The binder covered a two-part surface on HypA, a hydrogenase maturation factor from Bacteroidota: the exposed edge of a strand near the C-terminus, and the face of the N-terminal helix beside it. These binding effects, and the structures behind them, came from computation rather than experiment.

Target sequence: MHELSIAISIVDTAIKQATLASATRVSEVELDIGTHSGIEYESLEFALGVAAKDTMLEETLFRINRVEPVAECPACEHLYTPEGMFSYCPKCKEQGIRLIQGTELQIKSLLVEQNE

Starting minibinder, 65 residues: QSKIKKYRYHMSMDIRFALMKREIAEYMDKNPELAEKLGLTVDEAKEILDDAFLASIPVEKIPKN

Predicted starting complex, target first:
């Protein structure tokens, strides 16, 4: 359900951007999807195939970069890999978590083909 | 004989903004009087929304060798 709406938005945006670029084909759509984005990767992959069917993206490679979480300690700014919801800074032992990456849901690039 | 060139368009487009745009478009479908007050059809209003959204995406075109 949620992944299909996201896949439709990805495909629609990619088609519109490719059209603005006067592209004849889109061969790759690169996505940055964080592990903490709320997205199930296999569900998104399936939904992308469904959304792209009968469009100029039907044979497009969807390249999904899985972005691992990195937290920053709010007290000392130490960067670390969190081990769950209630991690604490391994350097200064302060509690709390502020993710600086791992929630991405982004189109990173399109690889397009144009006639000259 | 035409030549096909490949280009990579780099962008930083948060898909959550694309979802919000679609929700606004659906709201326009359910409330057509909003476009009519502006002298537009719903489709014209959606096209303006799409154009504004696409114009807001920072894009860098890089030839792929």
């Amino acid at each position: 359900m949620h992944e299909l709406s996201i896949a439709i938005s990805i495909v629609d945006t990619a088609i519109k951007q490719a059209t603005l670029a006067s592209a004849t084909r889109v061969s790759e759509v690169e996505l940055d999807i964080g592990t903490h984005s709320g997205i199930e990767y296999e569900s998104l992959e399936f939904a992308l195939g469904v959304a792209a069917k009968d469009t100029m993206l039907e044979e497009t490679l969807f390249r999904i970069n899985r972005v691992e979480p990195v937290a920053e300690c709010p007290a000392c700014e130490h960067l670390y890999t969190p081990e769950g919801m209630f991690s604490y800074c391994p350097k200064c032992k302060e509690q709390g978590i502020r993710l600086i990456q791992g929630t991405e849901l982004q189109i990173k690039s399109l690889l397009v083909e144009q006639n000259e | 004989q035409s030549k096909i060139k490949k280009y990579r368009y780099h962008m930083s487009m948060d898909i959550r903004f694309a979802l919000m745009k679609r929700e606004i478009a659906e709201y326009m479908d359910k409330n057509p009087e909003l476009a009519e007050k502006l002298g537009l059809t719903v489709d014209e209003a959606k096209e303006i929304l799409d154009d504004a959204f696409l114009a807001s995406i920072p894009v860098e075109k890089i030839p792929k060798n």

The binder's first strand and the following loop paired with target residues Leu105 to Glu116, while its first and third helices lay against the target helix. Each mutant was compared with the reference, the best design up to that point.

The first mutant, p.Met13Val + p.Leu19Met, ranked better and became the reference. Binder Val13 kept the backbone hydrogen bond and packing with target Ile107 but no longer reached target Thr13. Binder Met19 still rested on target Ser5 and Ile6, though not Ser9. These trimmed contacts did not explain the gain, and neither mutation could be credited alone.

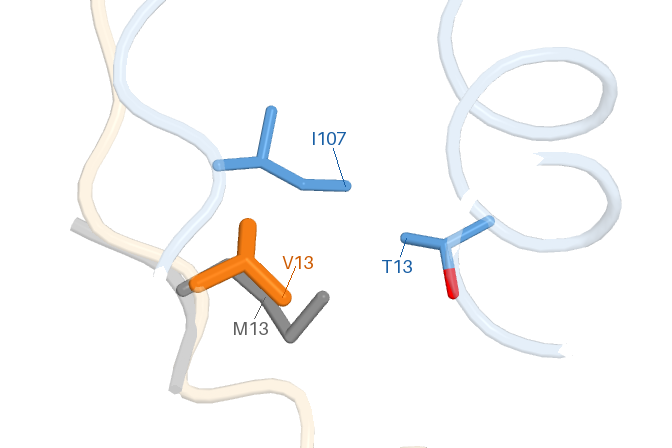
Position 13 in p.Met13Val with target Thr13 and Ile107, showing the old side chain in gray, the new one in orange and target residues in blue. Each close-up shows one of several predicted models, with close polar atoms joined by dashes; the discussion ignores those that don't recur across predictions.

The mutation p.Ser12His was predicted to be neutral and was not kept. Like the serine, the histidine only grazed target Gln106, Ile107 and Lys108. Elsewhere, binder Arg8 gained a salt bridge to target Glu30.

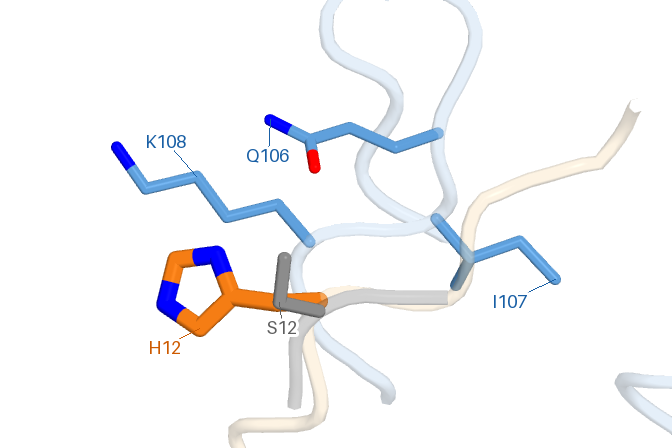
p.Ser12His beside target Gln106, Ile107 and Lys108.

For p.Lys5Asn + p.Asp14Lys, the predicted effect was strongly negative. Binder Lys5 had bonded to the backbone of target Gln114 and formed a salt bridge with Glu116, whereas binder Asp14 had scarcely met the target. Losing that charge pair may have mattered, but the mutant could not be placed reliably, so its contacts were unknown.

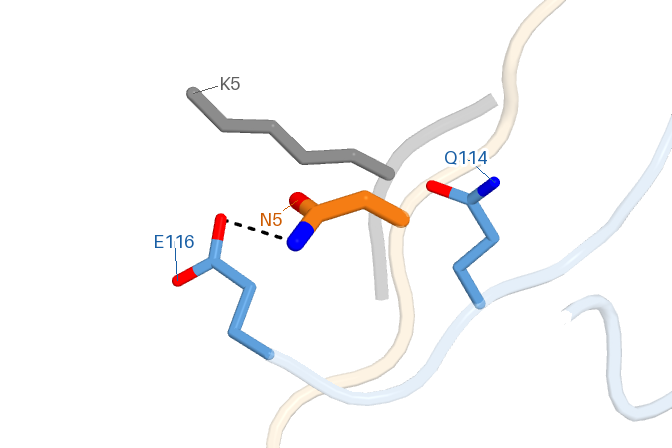
p.Lys5Asn with target Gln114 and Glu116.

With p.Ile4Lys, the ranking hardly moved and the reference stood. The isoleucine had packed against target Glu113, while the lysine only brushed it and its neighbors, suggesting that this packing was dispensable.

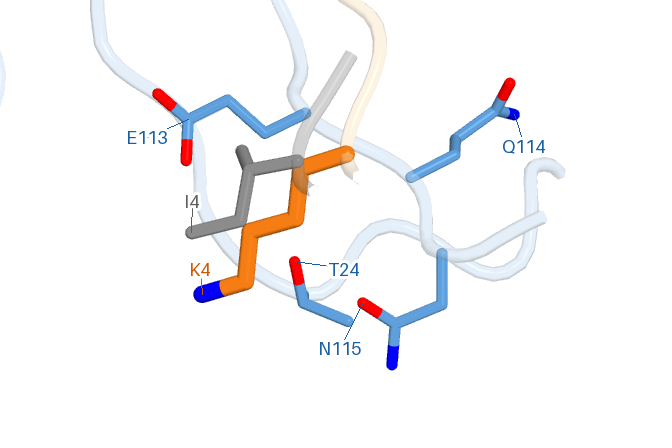
p.Ile4Lys near target Thr24, Glu113, Gln114 and Asn115.

The strand mutation p.His10Val was predicted to boost binding and was carried forward. The histidine had leaned on target Ser109, whereas the valine made only glancing contact with Lys108 and Ser109. Binder Arg8 again reached target Glu30, but that bridge had already appeared without benefit. Valine's preference for strands may instead have steadied the binder's pairing edge.

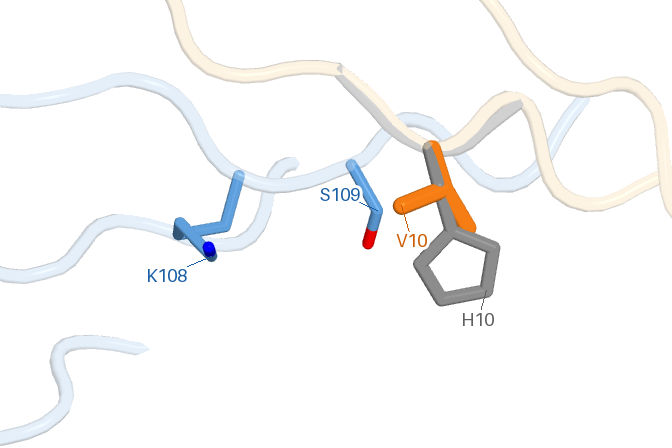
p.His10Val opposite target Lys108 and Ser109.

The pair p.Lys3Leu + p.Leu54Ala ranked level with the reference and was set aside. Binder residue 3 kept its backbone bond to target Glu116. In the third helix, Ala54 still touched target Lys16 and swapped packing on Gln17 for a hydrogen bond involving the backbone. Binder Asp51 gained a salt bridge to target Lys16, perhaps offsetting the one lost between binder Lys21 and target Asp12.

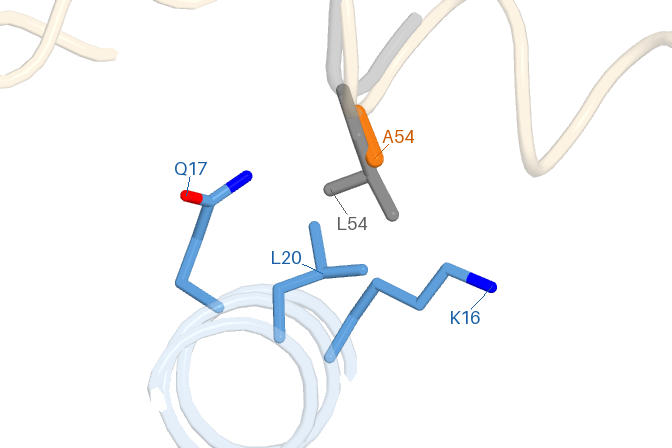
p.Leu54Ala with target Lys16, Gln17 and Leu20.

On its own, p.Asp50Met ranked far worse. The aspartate, in the binder's third helix, had formed a salt bridge with target Lys16. Methionine could pack against that lysine but could not balance its charge, the likely reason for the drop. Binder Lys21 also lost its bridge to target Asp12.

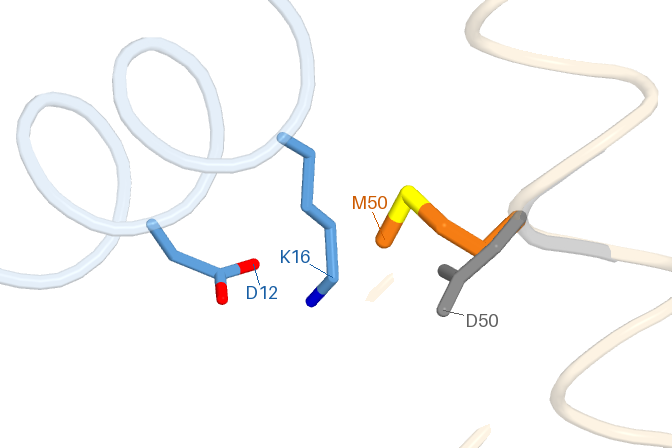
p.Asp50Met near target Asp12 and Lys16.

The mutant p.Arg16His + p.Asp50Gln was predicted to diminish binding. Binder His16 stayed against target Leu105 but lacked the arginine's hydrogen bond to the Thr103 backbone. Binder Gln50, polar but uncharged, touched target Lys16 without a salt bridge. Either loss could have contributed.

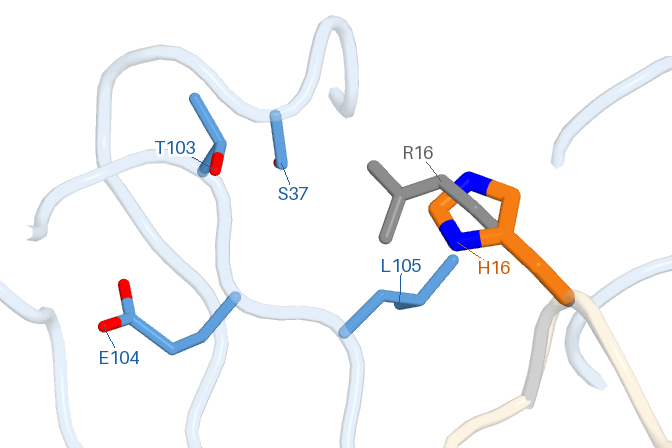
p.Arg16His with target Ser37, Thr103, Glu104 and Leu105.

The combination p.Lys6Arg + p.Val13Met + p.Asp50Met was predicted to be highly deleterious. Binder Arg6 packed on target Glu113 as the lysine had, and the restored Met13 kept its backbone bond to target Ile107 but lost the packing there. Binder Met50 made no lasting target contact. Since p.Asp50Met had caused a large drop alone, the other mutations were hard to judge.

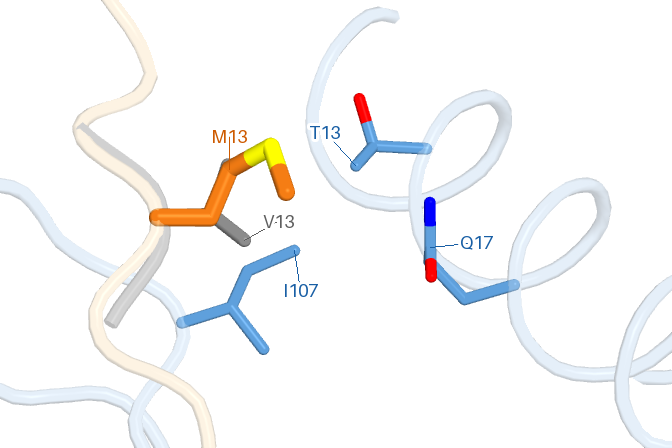
p.Val13Met with target Thr13, Gln17 and Ile107.

Next, p.Ile15Leu + p.Lys61Tyr ranked far worse. Binder Leu15, in the first helix, retained the isoleucine's contacts with target Ile10, Leu105, Gln106 and Ile107. Binder Lys61 had only skimmed target Gln114; the tyrosine had no stable contact, and binder Tyr9 lost its hydrogen bond to that glutamine. Such modest changes left the size of the drop unexplained.

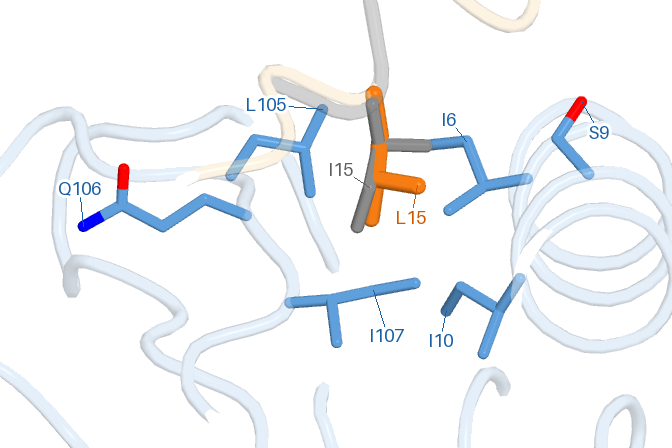
p.Ile15Leu among target Ile6, Ser9, Ile10, Leu105, Gln106 and Ile107.

The predicted effect of p.Tyr9Gln + p.Met11Asp + p.Ala18Asn was strongly negative. Binder Gln9 kept a backbone bond to target Leu110 but lost the tyrosine's packing on Ala21 and Val112 and its bond to Gln114. Binder Asp11 gave up the methionine's packing on target Ile107 and Leu110 and its backbone bond to Lys108. Binder Asn18 added hydrogen bonds to target Ser9 and Asp12, but these probably could not repay placing polar groups against a hydrophobic patch.

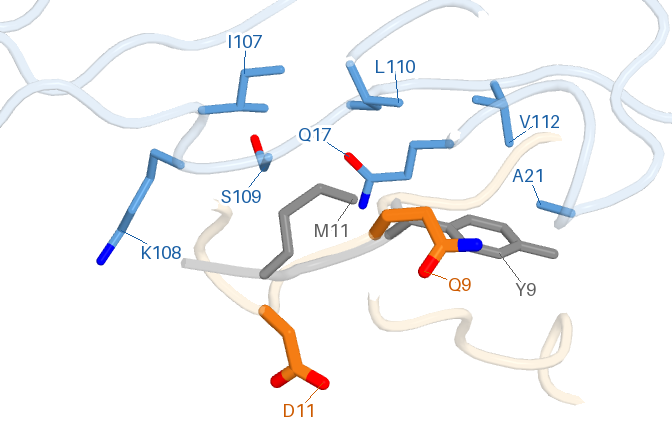
p.Tyr9Gln + p.Met11Asp with target Ala21, Ile107, Leu110 and Val112.

The mutant p.Ser12His + p.Ile48Lys + p.Val59Ile was predicted to be beneficial and became the reference. Binder Ser12 had been hydrogen-bonded to target Gln106; His12 instead made backbone bonds with Ile107 and Lys108 and packed on the latter. Binder residue 48 remained clear of the target, and residue 59 still grazed target Gln17. Better strand pairing was a plausible cause, but p.Ser12His alone had been neutral on an earlier reference, so the credit stayed with the trio.

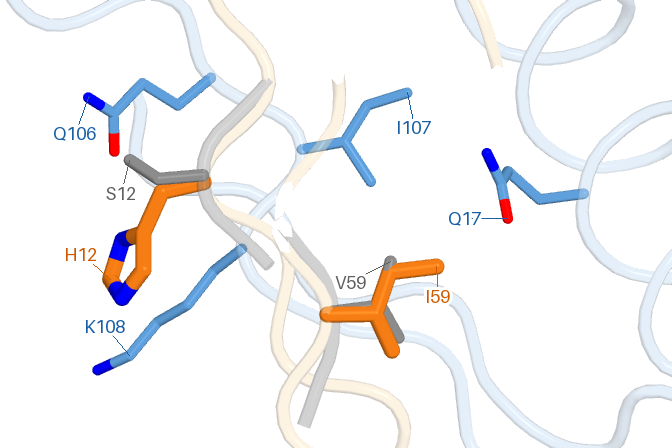
p.Ser12His + p.Val59Ile with target Gln17, Gln106, Ile107 and Lys108.

The pair p.Lys3Gly + p.Asp14Leu left predicted binding essentially unchanged and was not adopted. Binder Gly3 lost the packing on target Glu116 but preserved the backbone bond, which needs no side chain. Binder Leu14 remained peripheral, like the aspartate.

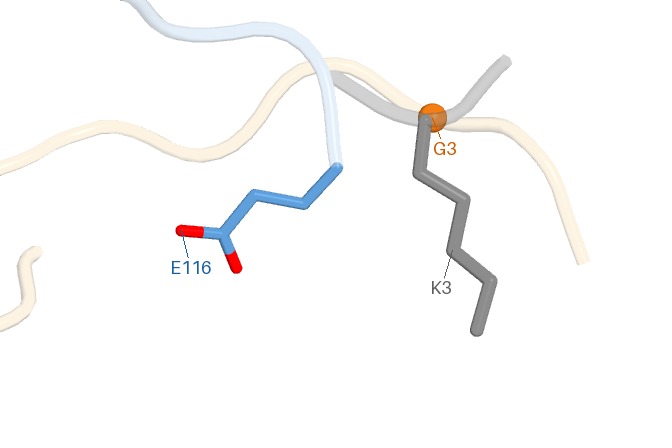
p.Lys3Gly beside target Glu116.

The mutant p.Asp50Met + p.Asp51Asn ranked worse. Binder Met50 again replaced the salt bridge to target Lys16 with packing, while residue 51 had no persistent target contact before or after. Binder Arg22 took over from Lys21 in pairing with target Asp12, which apparently did not make up the loss.

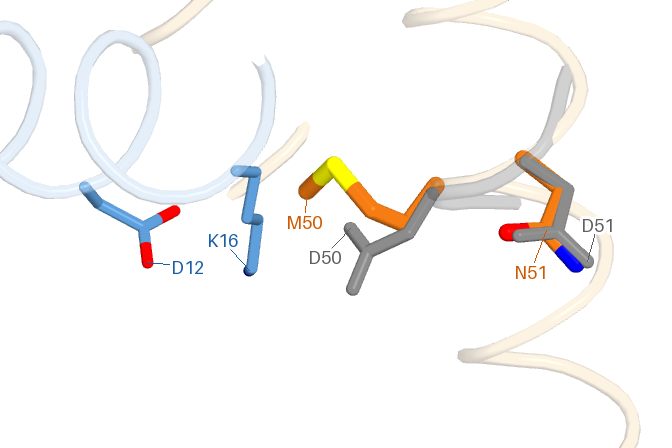
p.Asp50Met + p.Asp51Asn near target Asp12 and Lys16.

Made alone on this newer reference, p.Asp50Met was predicted to diminish binding sharply. The bridge to target Lys16 disappeared, but this time binder Lys21 kept its bridge to target Asp12. That pointed more firmly to the aspartate's own charge pair as the important loss.

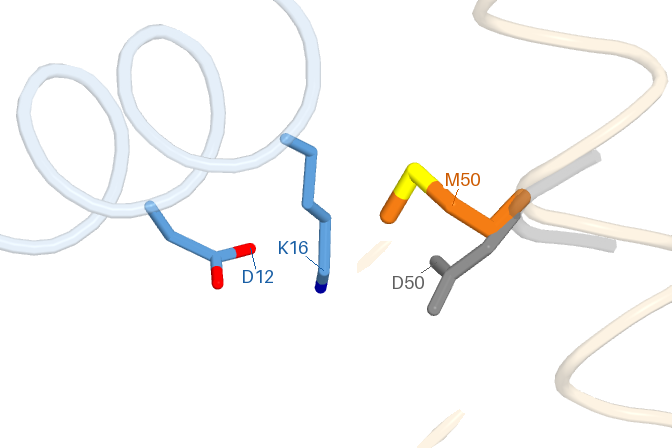
p.Asp50Met with target Asp12 and Lys16.

The predicted effect of p.Glu47Asp was negligible, and the reference stayed. Neither side chain at this third-helix position held on to the target, and the swap conserved the charge.

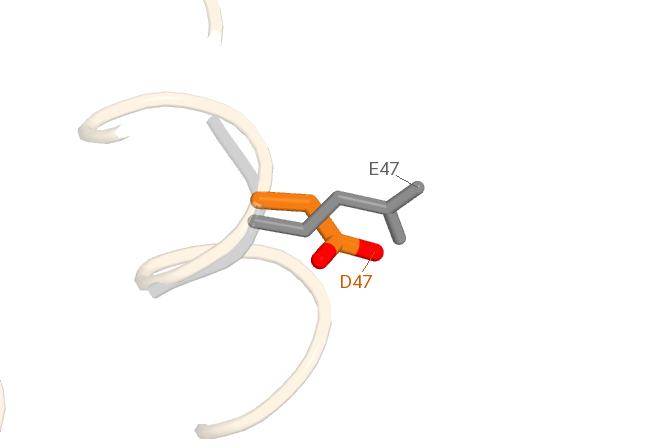
p.Glu47Asp, with no target residue close enough to draw.

The mutant p.Arg8Trp + p.Asp14Phe + p.Lys61Ser ranked far worse. Binder Arg8 had formed salt bridges with target Glu28 and Glu30 and a hydrogen bond with Ser109, despite the like charge of target Arg63 nearby. Tryptophan traded these for packing on target Leu110 and Leu111, and binder His12 lost its backbone bonds. Binder residues 14 and 61 had little contact either way, making the arginine the likeliest cause, although it was not tested alone.

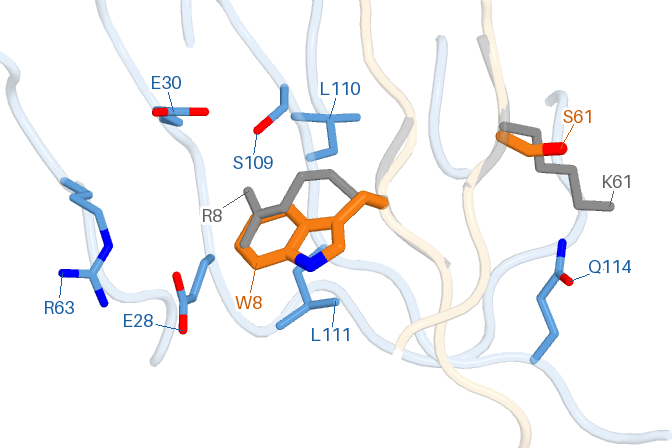
p.Arg8Trp + p.Lys61Ser with target Glu28, Glu30, Arg63, Ser109, Leu110, Leu111 and Gln114.

The helix mutations p.Arg22Trp + p.Leu54Ile were predicted to be deleterious. Binder Trp22 loosened the arginine's contact with target Ser9. Binder Ile54 stayed on target Lys16, but its packing shifted from Gln17 and Leu20 to Thr13, and binder Asp50 came near the like-charged target Asp12. The helices may have fitted less well, through either mutation.

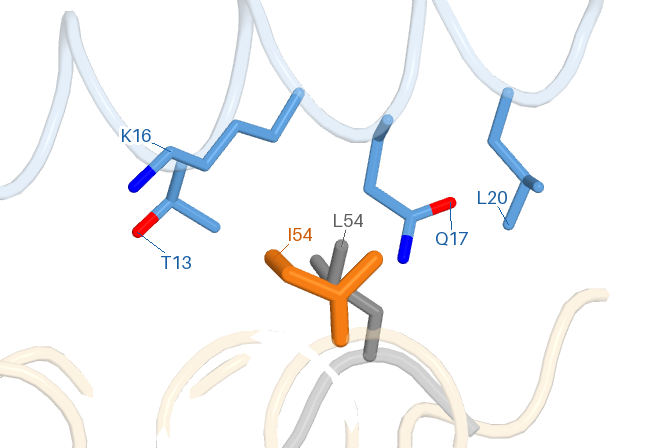
p.Leu54Ile against target Thr13, Lys16, Gln17 and Leu20.

By itself, p.Asp14Leu was predicted to be neutral and was not kept. Both side chains merely brushed target Leu105 and Gln106. Binder Arg16 lost its contacts with target Thr103 and Leu105, while binder His12 and Val13 gained contacts along the target strand, perhaps in compensation.

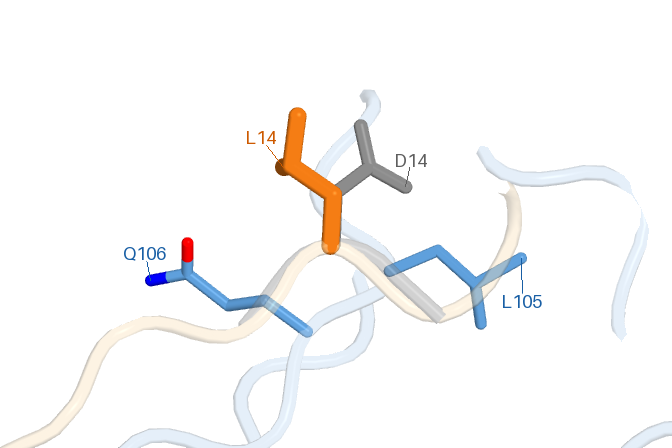
p.Asp14Leu beside target Leu105 and Gln106.

The best design overall carried p.His10Val + p.Ser12His + p.Met13Val + p.Leu19Met + p.Ile48Lys + p.Val59Ile. It ranked far better than the starting binder, and its interface was predicted with confidence.

Final sequence: QSKIKKYRYVMHVDIRFAMMKREIAEYMDKNPELAEKLGLTVDEAKEKLDDAFLASIPIEKIPKN

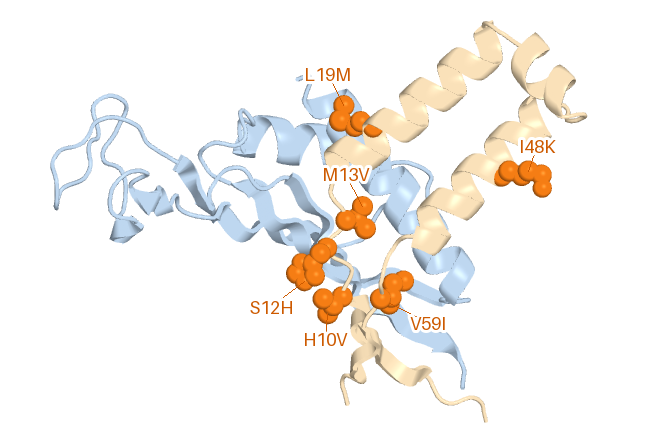
The final complex, with the target in pale blue, the binder in pale orange and side chains that differ from the start as orange spheres.

The predictions favored a binder that paired its backbone along the target strand from Leu105 to Glu116, with valine preferred over histidine at binder position 10. The clearest side-chain requirement was a negative charge at binder position 50, facing target Lys16. Evidence from combined mutations also favored binder Arg8 beside target Glu28 and Glu30, and the large hydrophobic side chains of binder Tyr9 and Met11 over target Ala21, Ile107, Leu110 and Val112. Binder Lys5, Ile15 and Arg22 were safest left alone, although none was tested singly.

Binder positions 3, 4, 14 and 47 tolerated some substitutions, though lysine and phenylalanine at position 14 appeared only in poorly ranked mutants. The changes to avoid, by these predictions, were trading the salt bridges at binder positions 8 and 50 for plain packing, and putting polar or charged groups on the target's hydrophobic patch.